Client: The target is a flavin reductase like domain-containing protein from Chloroflexota, with this sequence: MKKVKNLDDQLTLRECWGRFTTGVSIITTRLDNKKIHGMTANGILSVSLNPPIVLVSIGIERNTHDFIKKKKSFGISVLNSSQKEIAEYFSKDNILGENFFDYKEMPLGELVICKSIAQFECNLFKEIKIFDHTLFLATIDNFDFSEGDPLIWLDSKYKKI

The starting design is a 65-residue minibinder: SSFFDENFSDPEKALITSFMKEQGYSEEEFKGFSKEEFLKAFDKAAENGDTDTAFVVLILIVLSQ

The predicted pose of the binder on its target:
Amino acid sequence: MKKVKNLDDQLTLRECWGRFTTGVSIITTRLDNKKIHGMTANGILSVSLNPPIVLVSIGIERNTHDFIKKKKSFGISVLNSSQKEIAEYFSKDNILGENFFDYKEMPLGELVICKSIAQFECNLFKEIKIFDHTLFLATIDNFDFSEGDPLIWLDSKYKKI
Amino acid sequence: SSFFDENFSDPEKALITSFMKEQGYSEEEFKGFSKEEFLKAFDKAAENGDTDTAFVVLILIVLSQ
């Protein structure tokens, strides 16, 4: 059994978390007509179907954090197994998503990633700050989905089913 | 006006309402609850094993007030 006491224990804890397989999503918020700000994320949790509520955990040091706080709306795109390049692009700090990828406009005006296997258009109603992260609680106002294999995150690597 | 009316957005009210009705409270009962009365109701639900993600989030929402 390991307790977290120092930096080496934190690195081992990160490896332990690596065993927890997740999908890969892009959180986006629209800056203007053609521009988004986005980040690759896996800290996404369904809270309730009725009312339709999602939780997203975002580090306070990420620029997308501050854009979501200001905009109060965002999109979530669950990536398919062929979209690793998109995940790698948005995993970098301070990334603006110009016309590099194809975006789909959701009914309330947010942009999501084309050909992803699920899309959510979300409106923020609550923020709960926990240490170095904010838990953003949002309504899911619009969604869509399609058939396809998900992009997988396991052992700190992108994988396919 | 009440703690419920003054402290929660419409989505938060909907989540609280859905949960409290499932626990057997009427709207007239819980809409008059103080923060402490909500927390006691949550303690009772937790003792009964009625815990899930939505319940945990609801506790956080009420505690943040």

Where does it sit?

Consultant: All structures and binding effects here are computed predictions, not measurements. The site is a largely hydrophobic patch of target strands, including L45, V47, I53, F125 and L137, bordered by loop residues N50 and P51 and the charged K126. The binder meets it with P11, E12, A14 and L15 on helix 1, and T53, A54, V57, I61 and S64 on helix 4. Each variant is compared with the baseline, the best design so far.

Client: What does E12S+L15F+L60I+S64F do?

Consultant: Binder E12 lies against target F125 and forms a salt bridge with target K126, which also hydrogen-bonds to binder S64. Binder L15 rests on target P51 and I53, while L60 grazes target I128. The variant underperforms badly in silico, with no reliable placement. Removing both polar partners of the lysine may contribute.

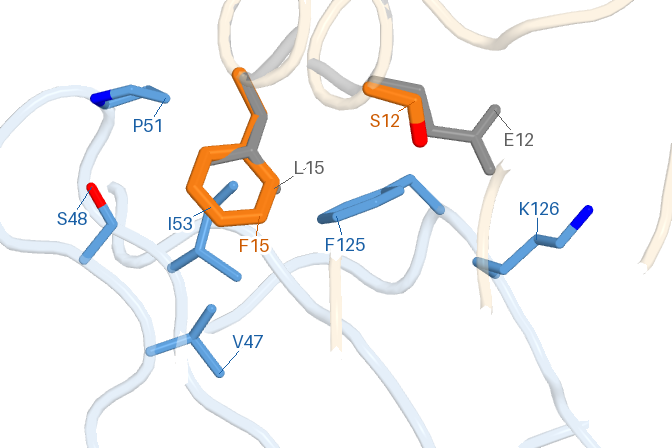
L15F and E12S overlaid on the baseline pose near target P51, I53, F125 and K126, with old side chains gray, new ones orange and target residues blue. The close-ups each come from a single predicted structure, whose polar contacts are dashed; only those that persist from model to model count as bonds in the text.

Client: And E6K+A14K+L15V+S18A?

Consultant: Binder E6 has no lasting contact. A14 and L15 cover target P51, L15 also reaches target I53, and S18 brushes target N50 and P51. These mutations are expected to reduce affinity sharply. The binding mode becomes uncertain, perhaps because valine is too short to fill leucine's place.

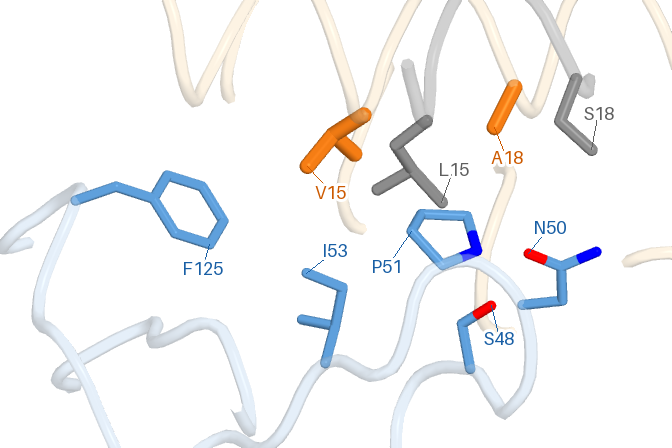
L15V and S18A near target N50, P51 and I53.

Client: What about T53N+A54K?

Consultant: On helix 4, T53 rests on target L45 and A54 on target V47. This pair outperforms the baseline in silico and replaces it. Binder N53 keeps the L45 contact and hydrogen-bonds to the backbone of target S46, while K54 makes a backbone-to-backbone hydrogen bond with target V47. Binder S18 also gains a bond to the target N50 backbone. Satisfying exposed backbone groups plausibly helps, though neither mutation can be credited alone.

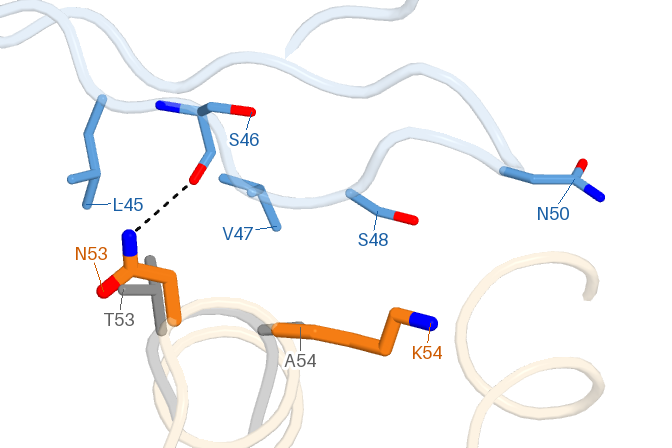
T53N and A54K beside target L45, S46 and V47.

Client: How does P11G+E12D+K54R fare?

Consultant: Binder P11 sits on target F125 and T139, E12 pairs with target K126, and K54 has its backbone bond to target V47. A large reduction in affinity is expected, and no dependable complex emerges. Glycine gives up proline's packing surface, and aspartate may keep the charge but lack the reach.

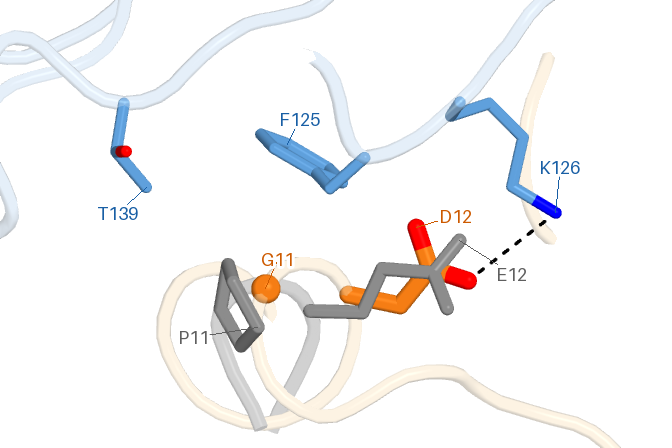
E12D and P11G near target F125, K126 and T139.

Client: What happens with D50V+F55L+S64T?

Consultant: Of these binder residues, only S64 steadily engages the target, through a hydrogen bond to K126. The variant is expected to enhance affinity and becomes the baseline. T64 retains that bond, while V50 and L55 make no regular contact, so the contacts leave the gain unexplained.

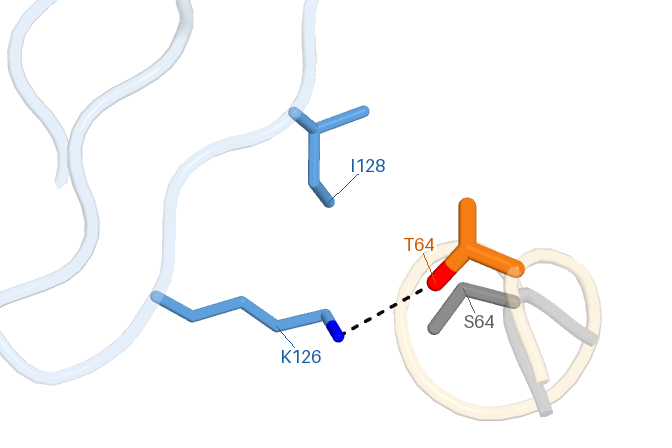
S64T beside target K126 and I128.

Client: And L15M+K54P?

Consultant: Binder L15 nestles against target P51 and I53, and K54 now only skims target V47, S48 and N50. In silico the pair underperforms by a wide margin, without a settled pose. Proline lacks a backbone NH and may distort helix 4, while methionine may fit less snugly than leucine.

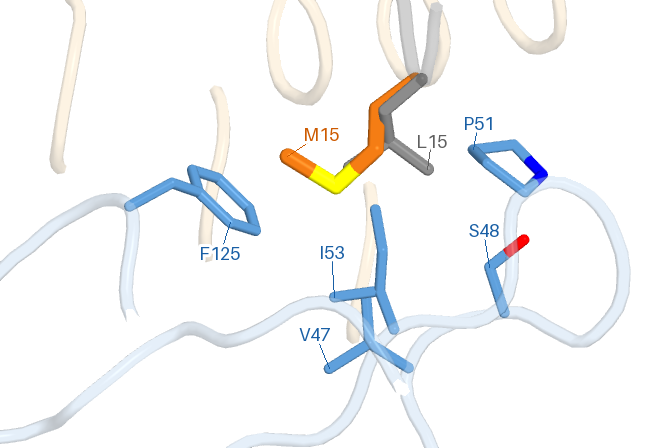
L15M near target V47, P51 and I53.

Client: What about E12L+L15K+N53H+K54R?

Consultant: The old residues supply the salt bridge to target K126, packing on target F125, P51, I53 and L45, the bond to target S46, and a light touch near target V47. Together the mutations are expected to reduce affinity greatly. No clear arrangement is predicted, possibly because they remove a paired charge and put a new one against nonpolar surface.

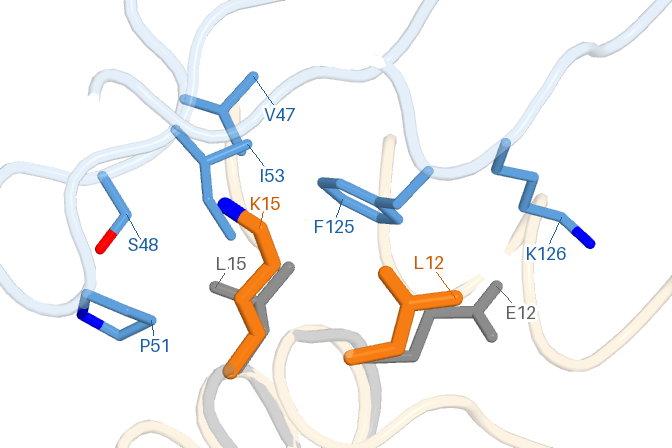
L15K and E12L overlaid on the baseline pose near target P51, I53, F125 and K126.

Client: How about L15F+S18F+K54F+L60V?

Consultant: Binder L15 covers target P51 and I53, and S18 bonds to the target N50 backbone. K54 lightly touches target V47, S48 and N50, as L60 does target I128 and L135. This combination underperforms heavily in silico and cannot be placed with confidence. The added rings may crowd the target loop, and phenylalanine cannot replace serine's hydrogen bond.

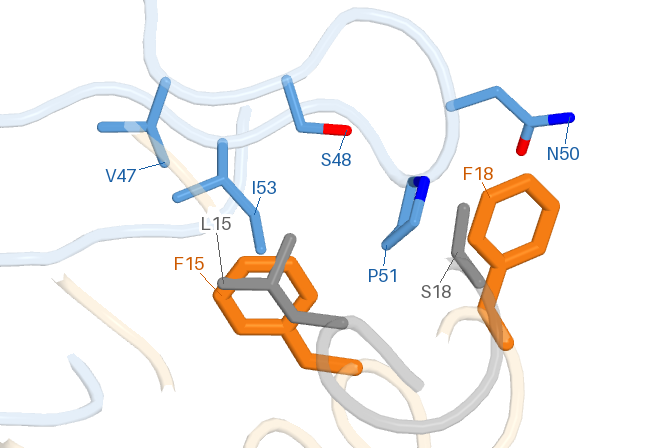
L15F and S18F near target N50, P51 and I53.

Client: What of E12L+L15Y+I61V?

Consultant: Binder E12 meets target F125 and K126, L15 meets target P51 and I53, and I61 now leans on target K126 as well as L137. Expect a steep reduction in affinity. The pose is unresolved; likely liabilities are the missing salt bridge, tyrosine's bulk and valine's shorter reach.

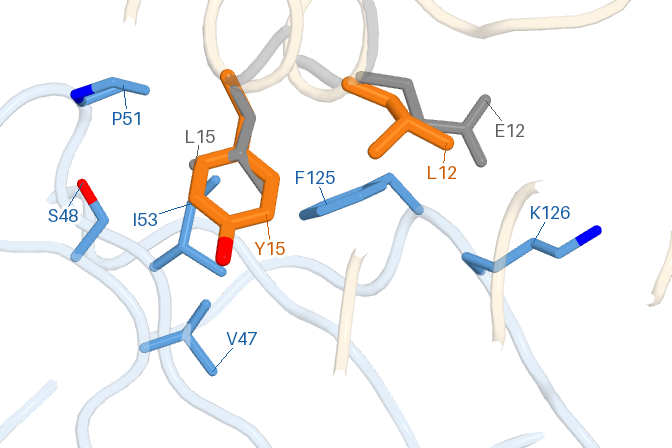
L15Y and E12L near target P51, I53, F125 and K126.

Client: And E12R+K54R?

Consultant: Binder E12 offers its negative charge to target K126 while lying on target F125, and K54 is peripheral. The variant underperforms severely in silico. R12 still contacts target F125 but brings a positive charge close to target K126, which binder I61 no longer packs against. R54 gains packing on target V47 and S48, but repulsion in place of a salt bridge probably outweighs it.

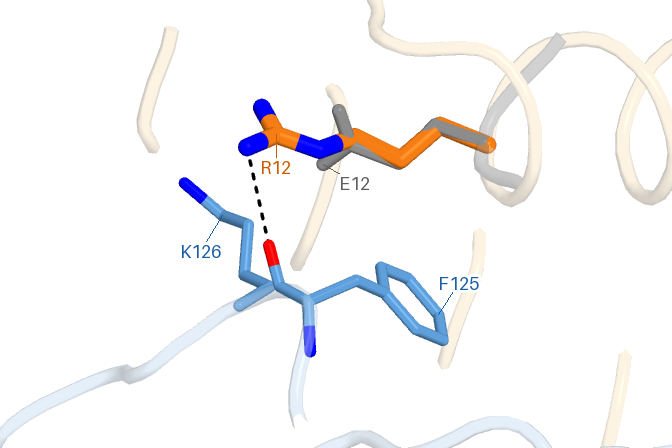
E12R beside target F125 and K126.

Client: What does L15V+S18T+K54E+I61P do?

Consultant: Binder L15, S18 and K54 sit around the target's N50 and P51 loop, with S18 hydrogen-bonded to it, while I61 contacts target K126 and L137. These changes are expected to reduce affinity substantially, and the modelled placement is unreliable. Proline may disrupt helix 4, and the β-branched valine and threonine are less suited to helix 1 than leucine and serine.

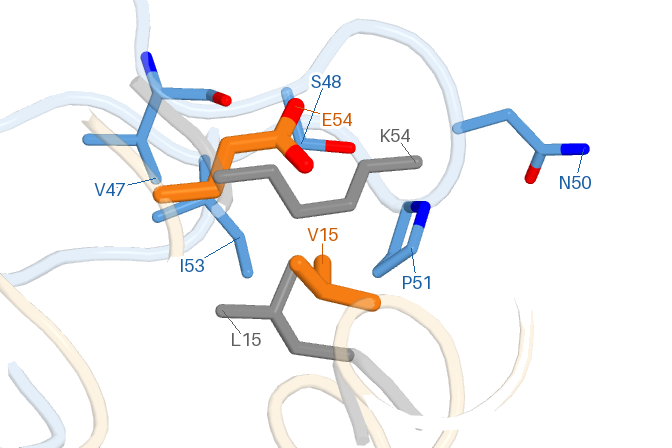
L15V and K54E near target V47, N50, P51 and I53.

Client: How does A14K+N53Y compare?

Consultant: Binder A14 touches target P51, and N53 combines packing on target L45 with the bond to target S46. This variant underperforms in silico. K14 and Y53 preserve the packing, and binder L60 gains contact with target I128, but the S46 bond disappears. That suggests asparagine's small amide suits this spot better than a ring, though K14 may share the blame.

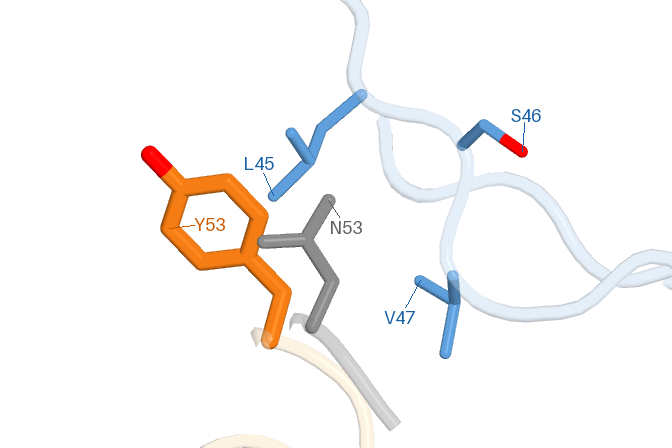
N53Y beside target L45, S46 and V47.

Client: What about E12M+V57W+Q65Y?

Consultant: Binder E12 holds the salt bridge, V57 fits against target V47 and L137, and the terminal Q65 just reaches target K126. The expected effect is a major reduction in affinity, with no trustworthy pose. Tryptophan may be too large for valine's space, and methionine cannot pair with lysine.

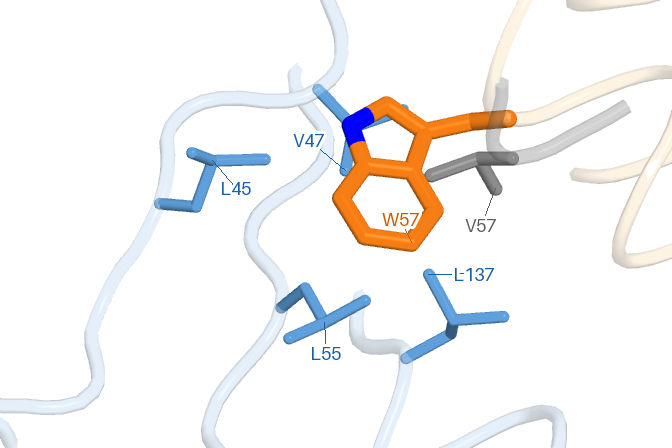
V57W among target L45, V47, L55 and L137.

Client: And P11E+K54E?

Consultant: Binder P11 lies on target F125 and T139, while K54 grazes target V47, S48 and N50. The pair falls far behind, underperforming the baseline in silico. E11 keeps proline's partners and E54 remains marginal, but binder A14 loses target P51. Helix 1 may sit less well with a flexible, charged residue replacing the rigid ring.

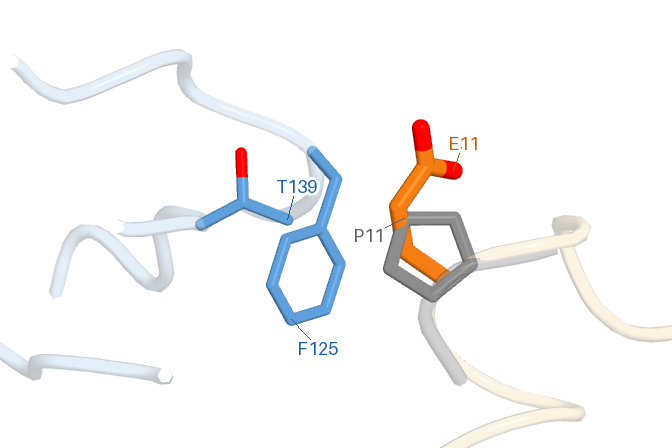
P11E beside target F125 and T139.

Client: What happens with F8L+E47K+D52S+Q65S?

Consultant: Binder F8, E47 and D52 have no persistent contact, and Q65 only brushes target K126. The set is expected to enhance affinity, so it is carried forward as the baseline. The new residues are just as uninvolved at the interface. An effect on the binder's own fold or charge is possible, but the contacts offer no explanation.

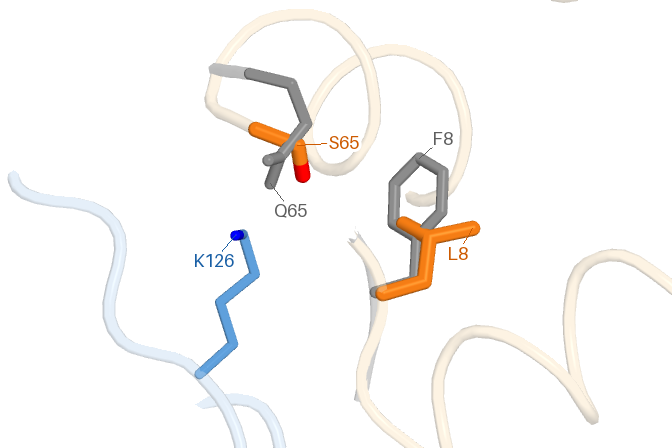
Q65S and F8L, with target K126.

Client: How about L15Q+I61L?

Consultant: Binder L15 packs against target P51 and I53, and I61 against target K126 and L137. In silico this variant underperforms markedly, and its position on the target is uncertain. Glutamine puts a polar amide on a nonpolar patch, and leucine branches differently from isoleucine; either could spoil the fit.

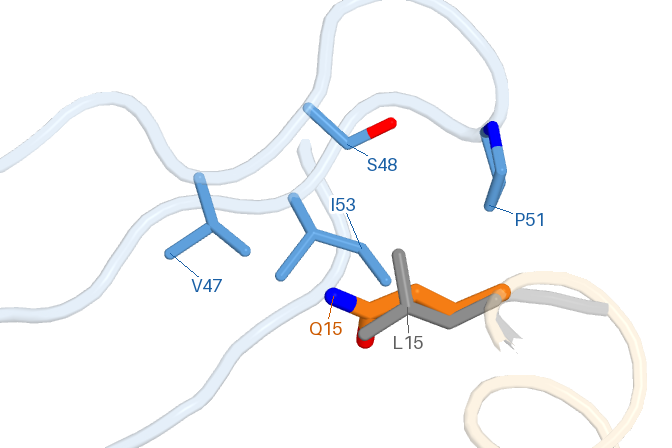
L15Q near target V47, P51 and I53.

Client: And S18P+L60F?

Consultant: Binder S18 bonds to the target N50 backbone, while L60 skims target I128 and L135. The mutations are expected to reduce affinity considerably. F60 packs against target I128 and I130, but P18 loses steady contact and binder N53 loses its bond to target S46. The extra packing apparently cannot offset the lost bonds or a possible kink in helix 1.

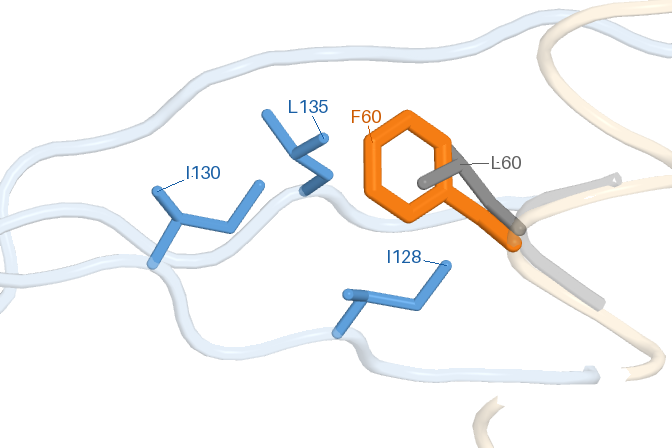
L60F beside target I128, I130 and L135.

Client: What does A14M+L15K+I61A+S65A do?

Consultant: Binder A14 and L15 share target P51, L15 adds target I53, I61 spans target K126 and L137, and S65 hardly participates. The result underperforms drastically in silico, lacking a credible pose. Lysine's charge and alanine's small size probably undermine the hydrophobic contacts of both helices.

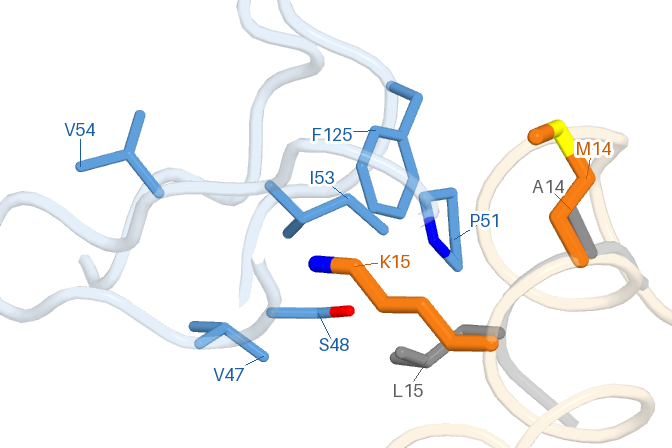
L15K and A14M overlaid on the baseline pose near target P51, I53 and F125.

Client: And P11L+E12Y+N53D+S65K?

Consultant: Binder P11 and E12 flank target F125, E12 pairs with target K126, N53 bonds to target S46, and S65 grazes target K126. A pronounced reduction in affinity is expected, with no well-defined complex. Tyrosine forfeits the salt bridge, and aspartate cannot donate a hydrogen bond as asparagine can, so both may contribute.

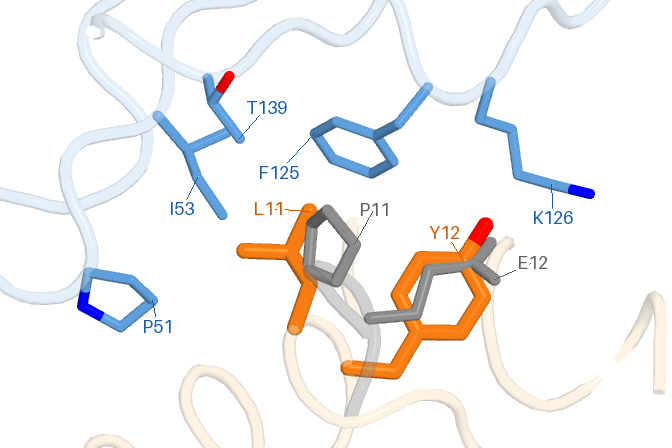
P11L and E12Y near target F125, K126 and T139.

Client: Which design comes out best overall?

Consultant: The one carrying F8L+E47K+D50V+D52S+T53N+A54K+F55L+S64T+Q65S. It far outperforms the start in silico, and its interface is predicted with confidence. Its sequence is: SSFFDENLSDPEKALITSFMKEQGYSEEEFKGFSKEEFLKAFDKAAKNGVTSNKLVVLILIVLTS

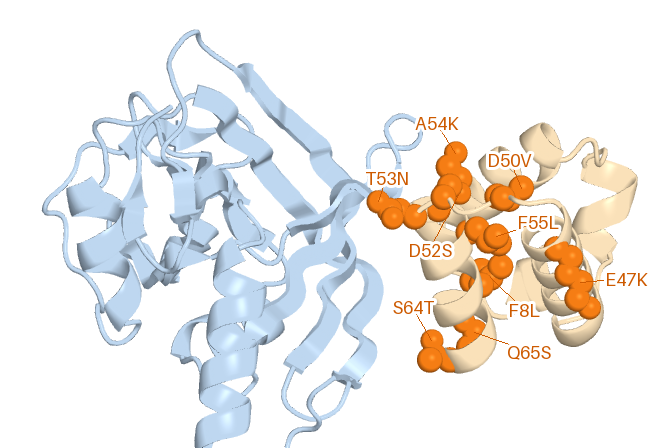
The final complex, with the target pale blue, the binder pale orange and side chains that differ from the start as orange spheres.

Client: So what does this target want from a binder?

Consultant: The predictions favor compact nonpolar side chains on the hydrophobic patch: binder P11 on target F125 and T139, A14 on target P51, L15 on target P51 and I53, V57 on target V47 and L137, and I61 on target L137 and K126. Around these, they favor polar partners: glutamate at binder position 12 and a hydroxyl at 64 for target K126, serine at 18 for the target N50 backbone, and asparagine at 53 for the target S46 backbone.

Every variant replacing binder E12 or L15 fares far worse, although each also carries other mutations. The predictions argue against a positive charge facing target K126, polar or aromatic replacements for binder L15, prolines in mid-helix, and trading backbone hydrogen bonds for bulk.